Biochemist: The target is bacterial dTDP-4-dehydrorhamnose 3,5-epimerase: MLQATELLPGAFHVPLARLADARGAFVKTHAVGALARLGLHFELREEFYSLSRRDVIRGMHLQLPPHDHDKIVYCPQGRALDVLLDLRRGKGYGRSRGVLLDAREPALVFIPRGVAHGFKALEDDTLMVYKVSSEHAPTHDAGVRWDSFGFDWDCAAPLTSERDRRHPALAEFDSPF

The starting minibinder is: MKATAELEKSDGSKEIIEIDYEEDEDLFDVLQRELLKRADVVKANDLLDPKGRIVARAKTKDGGIHILSNISA

All the structures and outcomes we discuss are computed predictions, not measurements. What does the binder mutation K59->E do?

Structural biologist: It is predicted to be neutral, so the starting design remains our reference, the best so far. On strand 4, K59 forms salt bridges with target D152 and D154, whereas glutamate makes no lasting contact. Those bridges seem dispensable here.

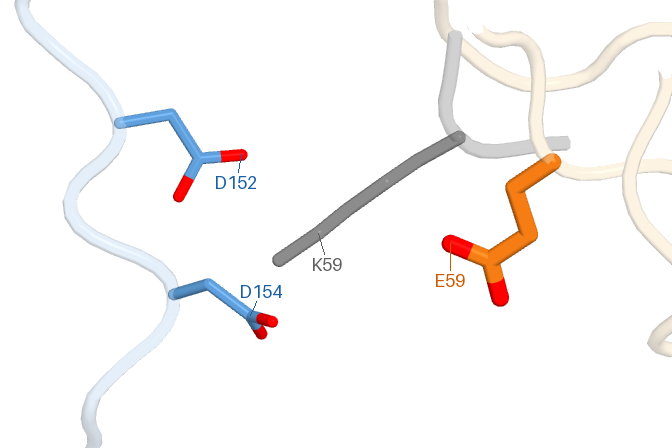
K59->E near target D152 and D154, with the old side chain gray, the new one orange and target residues blue. These views use one predicted model apiece and draw its polar contacts as dashes; the text goes by what most predictions agree on, which may be fewer bonds.

Biochemist: What about D29->L with K43->I?

Structural biologist: The candidate ranks level with the reference and is set aside. Position 29 on helix 1 loses its salt bridge to target R95. Position 43 on strand 3 loses its bridge to target D152 but still rests against it. New contacts, including a bridge from binder R57 to target D154, may compensate.

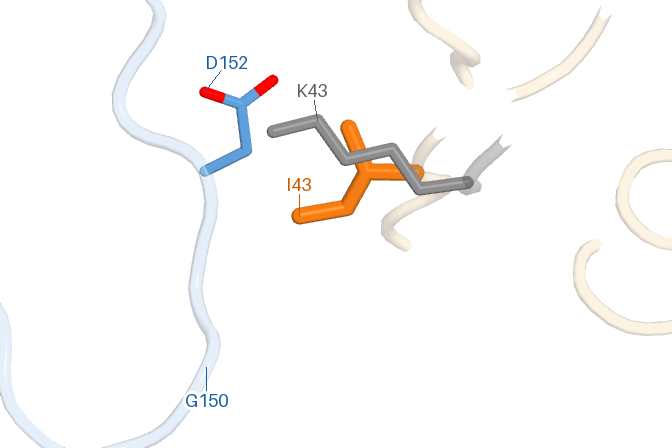
K43->I beside target G150 and D152.

Biochemist: How does L48->Q fare?

Structural biologist: It ranks far lower. On strand 3, L48 nestles against target T5, L7, H13 and V99, while its backbone hydrogen-bonds to those of target G98 and L100. With glutamine, the binder cannot be placed reliably. A polar amide probably suits this largely nonpolar patch poorly.

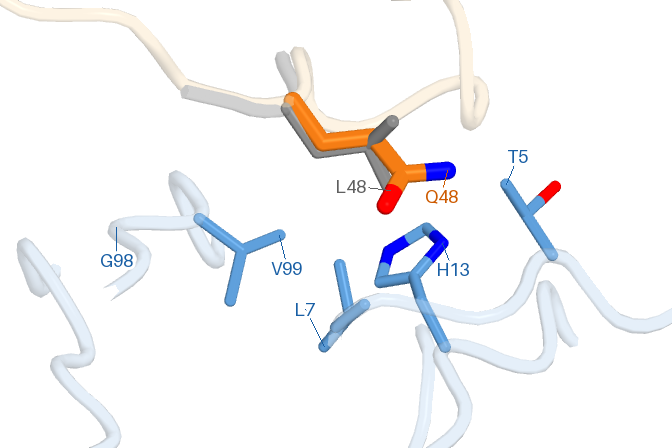
L48->Q among target T5, L7, H13, G98 and V99.

Biochemist: And next door, D49->P?

Structural biologist: That is predicted to be highly deleterious. D49 only grazes target H13 and L100, yet proline leaves no dependable binding pose. Proline restricts the backbone and lacks an amide hydrogen, so it may distort strand 3.

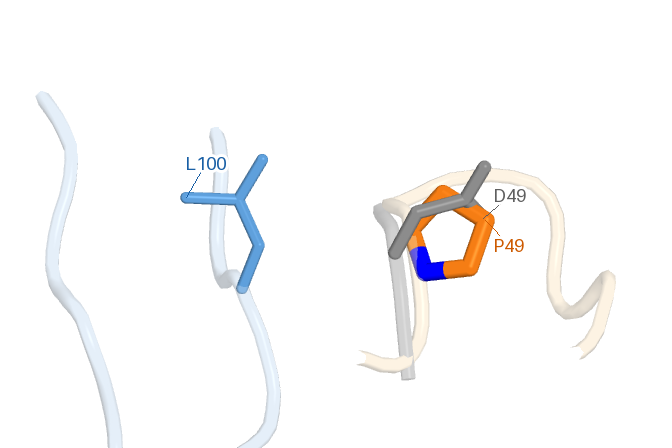
D49->P next to target L100.

Biochemist: What happens with E22->A?

Structural biologist: It is predicted to be harmless, and the reference stands. Neither side chain at this loop position stays in contact with the target.

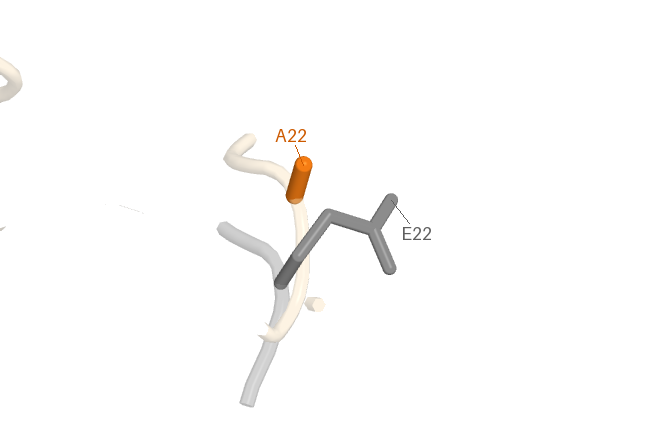
E22->A, with no target residue close enough to draw.

Biochemist: And K43->R?

Structural biologist: The ranking hardly moves, so lysine stays. Arginine keeps the positive charge, and with it both the packing and the salt bridge to target D152.

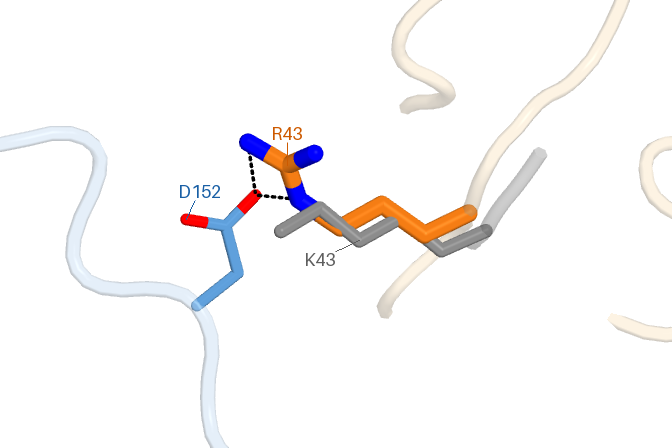
K43->R beside target D152.

Biochemist: What does L48->I do?

Structural biologist: It is predicted to be neutral and is not kept. Isoleucine preserves leucine's packing partners and backbone hydrogen bonds. Set beside the glutamine result, this suggests that hydrophobic character matters more than where the side chain branches.

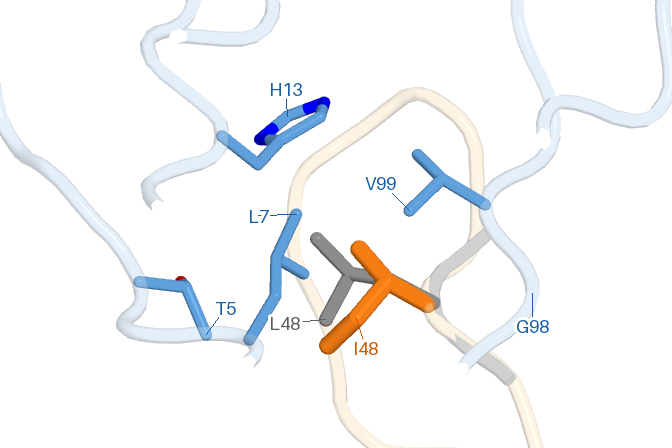
L48->I among target T5, L7, H13, G98 and V99.

Biochemist: How about F28->L?

Structural biologist: That scores below the reference. From helix 1, both side chains lie against target R97. A flat aromatic ring may fit arginine's guanidinium group better, though the contacts alone don't explain the drop.

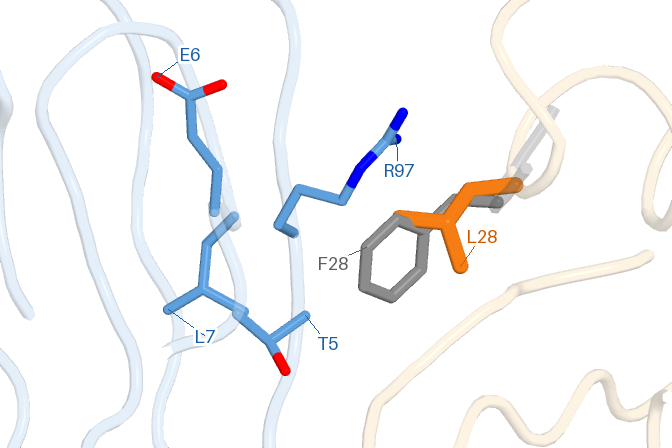
F28->L near target T5, E6, L7 and R97.

Biochemist: And F28->K together with K59->P?

Structural biologist: The pair is predicted to weaken binding greatly, and no trustworthy pose emerges. Lysine would bring positive charge up to target R97. Proline would remove the bridges to target D152 and D154 and might disrupt strand 4. Either or both could be responsible.

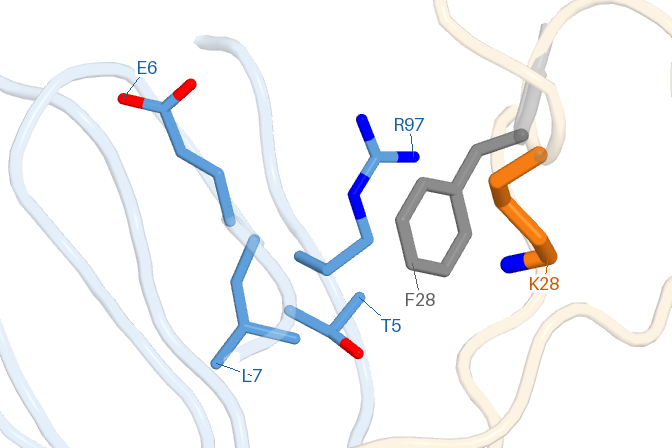
F28->K laid onto the reference's pose, near target T5, E6, L7 and R97.

Biochemist: What about D46->G?

Structural biologist: It ranks higher and becomes the reference. This strand 3 position gives up a salt bridge to target R97, and glycine merely brushes target G98, so the contacts offer no clear explanation. Perhaps removing the side chain lets the strand settle more easily against the target's.

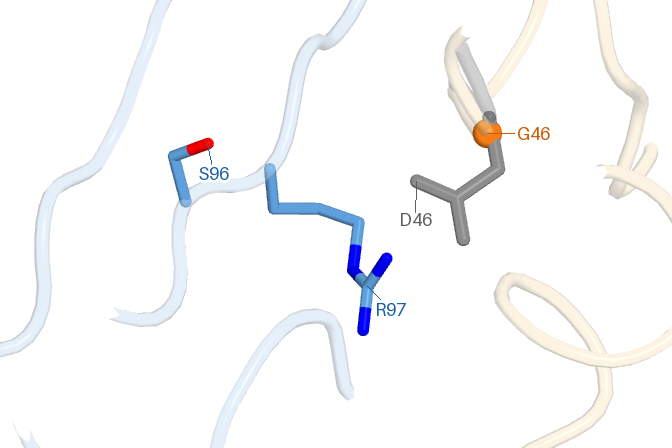
D46->G beside target S96 and R97.

Biochemist: On that background, how does L47->E fare?

Structural biologist: It is predicted to be beneficial and is carried forward. Leucine on strand 3 touches target G98 and L100, while glutamate touches only G98. Binder G46 gains a backbone hydrogen bond to target G98, and binder D29 now leans on target R95. In exchange, binder L48 loses its backbone bond to target L100, and binder D26 and K43 lose bridges to target R95 and D152, respectively. The shifted strand pairing may help, but the cause is uncertain.

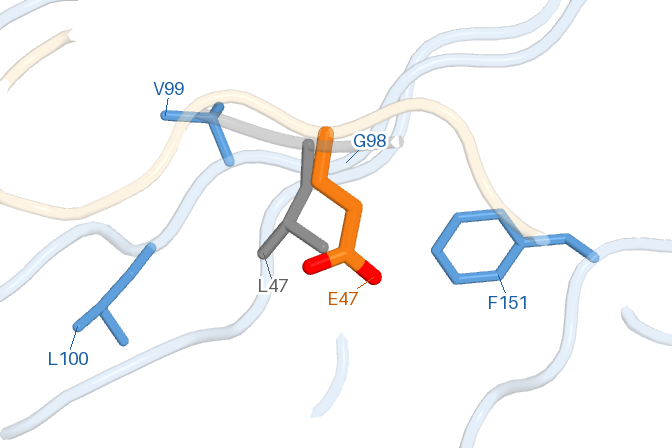
L47->E near target G98, V99, L100 and F151.

Biochemist: What does I71->V do?

Structural biologist: It scores about the same as the reference, which stays. Neither residue at this loop position engages the target steadily.

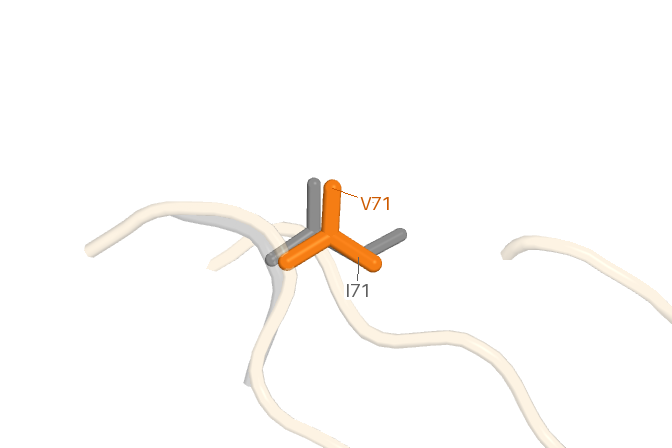
I71->V, with no target residue near enough to show.

Biochemist: And I67->K with I71->V?

Structural biologist: Together they score above the reference, and both are kept. Neither position 67, on strand 5, nor position 71 holds a target contact before or after. Elsewhere, binder L48 regains its backbone bond to target L100, and binder P50 settles against target D102 and E105. Packing is lost between binder D29 and target R95, and between binder L48 and target V99. Since I71->V alone is neutral, I67->K probably contributes indirectly, by itself or in combination with the valine.

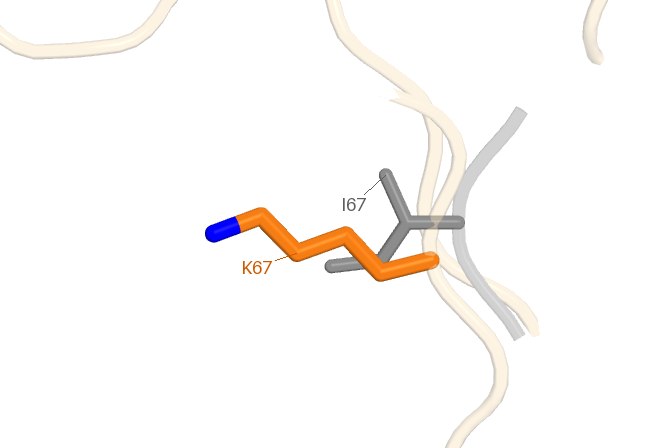
I67->K, with no target residue within drawing range.

Biochemist: How does F28->I compare?

Structural biologist: It is predicted to be harmless, though phenylalanine stays. Isoleucine keeps contact with target R97 and loses target L7. So the ring is not essential in this reference. Leucine's lower rank could reflect its shape or the earlier background.

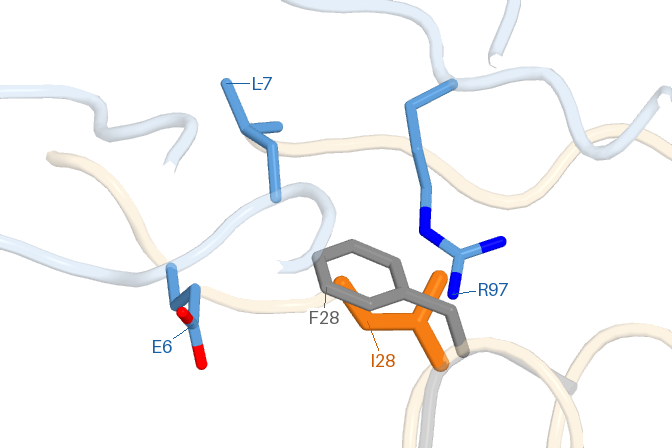
F28->I near target E6, L7 and R97.

Biochemist: What about E47->R with K59->E?

Structural biologist: That candidate ranks far lower. Arginine touches target L81 as well as G98, while position 59 lets go of target D152 and D154. Binder N45 and R57 also lose their hydrogen bonds to the backbone of target D152, although R57 gains a bridge to target D154. The earlier neutrality of K59->E casts suspicion on the arginine, but the background differs, so neither mutation can be blamed alone.

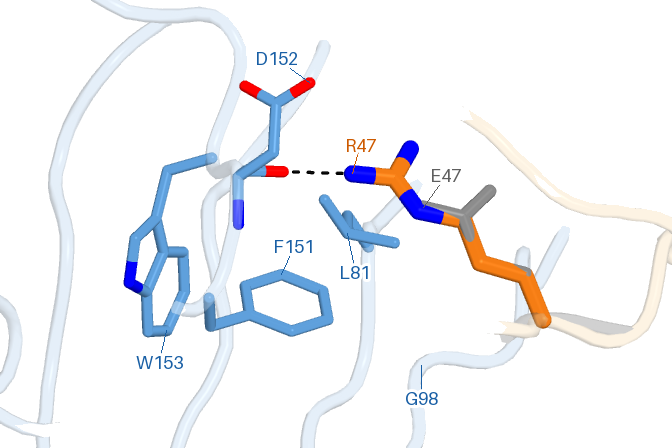
E47->R among target L81, G98, F151, D152 and W153.

Biochemist: And D26->S?

Structural biologist: The prediction is neutral, leaving the reference unchanged. This loop residue trades a salt bridge with target R97 for a hydrogen bond, so an uncharged polar partner appears sufficient.

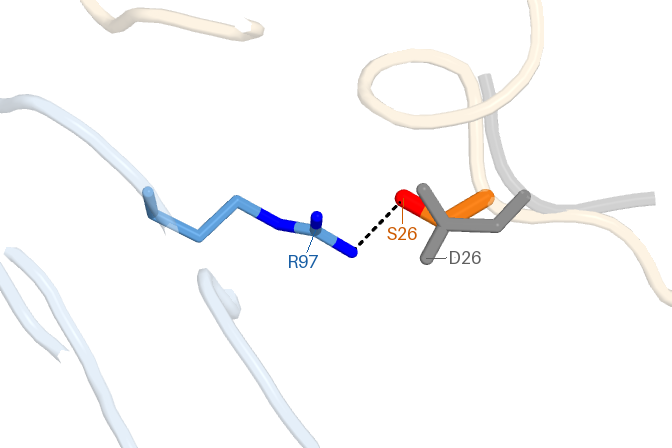
D26->S beside target R97.

Biochemist: What happens with D29->E?

Structural biologist: It ranks alongside the reference and is not adopted. The longer acid keeps the salt bridges from helix 1 to target R95 and R97, and adds packing against R95 without evident benefit.

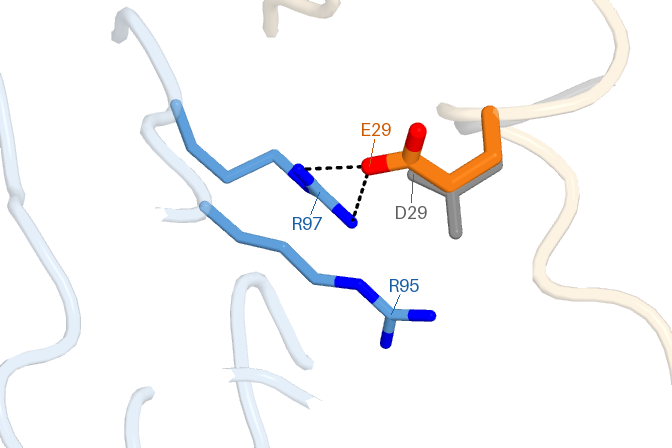
D29->E facing target R95 and R97.

Biochemist: Which design is best overall?

Structural biologist: The one carrying D46->G, L47->E, I67->K and I71->V, which ranks far higher than the start and has a confidently predicted interface: MKATAELEKSDGSKEIIEIDYEEDEDLFDVLQRELLKRADVVKANGELDPKGRIVARAKTKDGGIHKLSNVSA

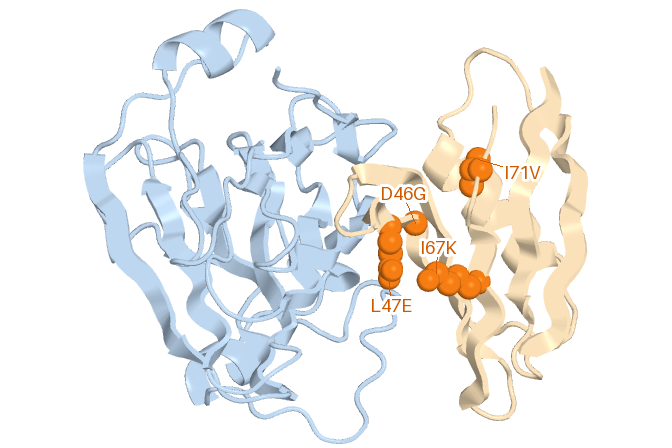
The final complex, with the target pale blue, the binder pale orange and side chains that differ from the start as orange spheres.

Biochemist: So what does this target want from a binder?

Structural biologist: The predictions favor a strand that pairs with the backbone of target G98 and L100 through binder positions 46 and 48. They prefer glycine to aspartate at 46 and glutamate to leucine at 47. Position 48 suits leucine or isoleucine, against target T5, L7 and H13.

Around that strand, binder F28, or isoleucine in its place, rests on target R97, and acidic binder D26 and D29 face the target's R95 and R97 patch. Binder P50 and K51 meet target E105, while binder K43, N45, R57 and K59 engage the target loop around D152. Several salt bridges look expendable, and changes away from the interface, such as lysine at 67 with valine at 71, can improve the ranking.

In the binder, the predictions argue against glutamine at 48, proline at 49 and leucine at 28. They also disfavor lysine at 28 combined with proline at 59, and arginine at 47 combined with glutamate at 59.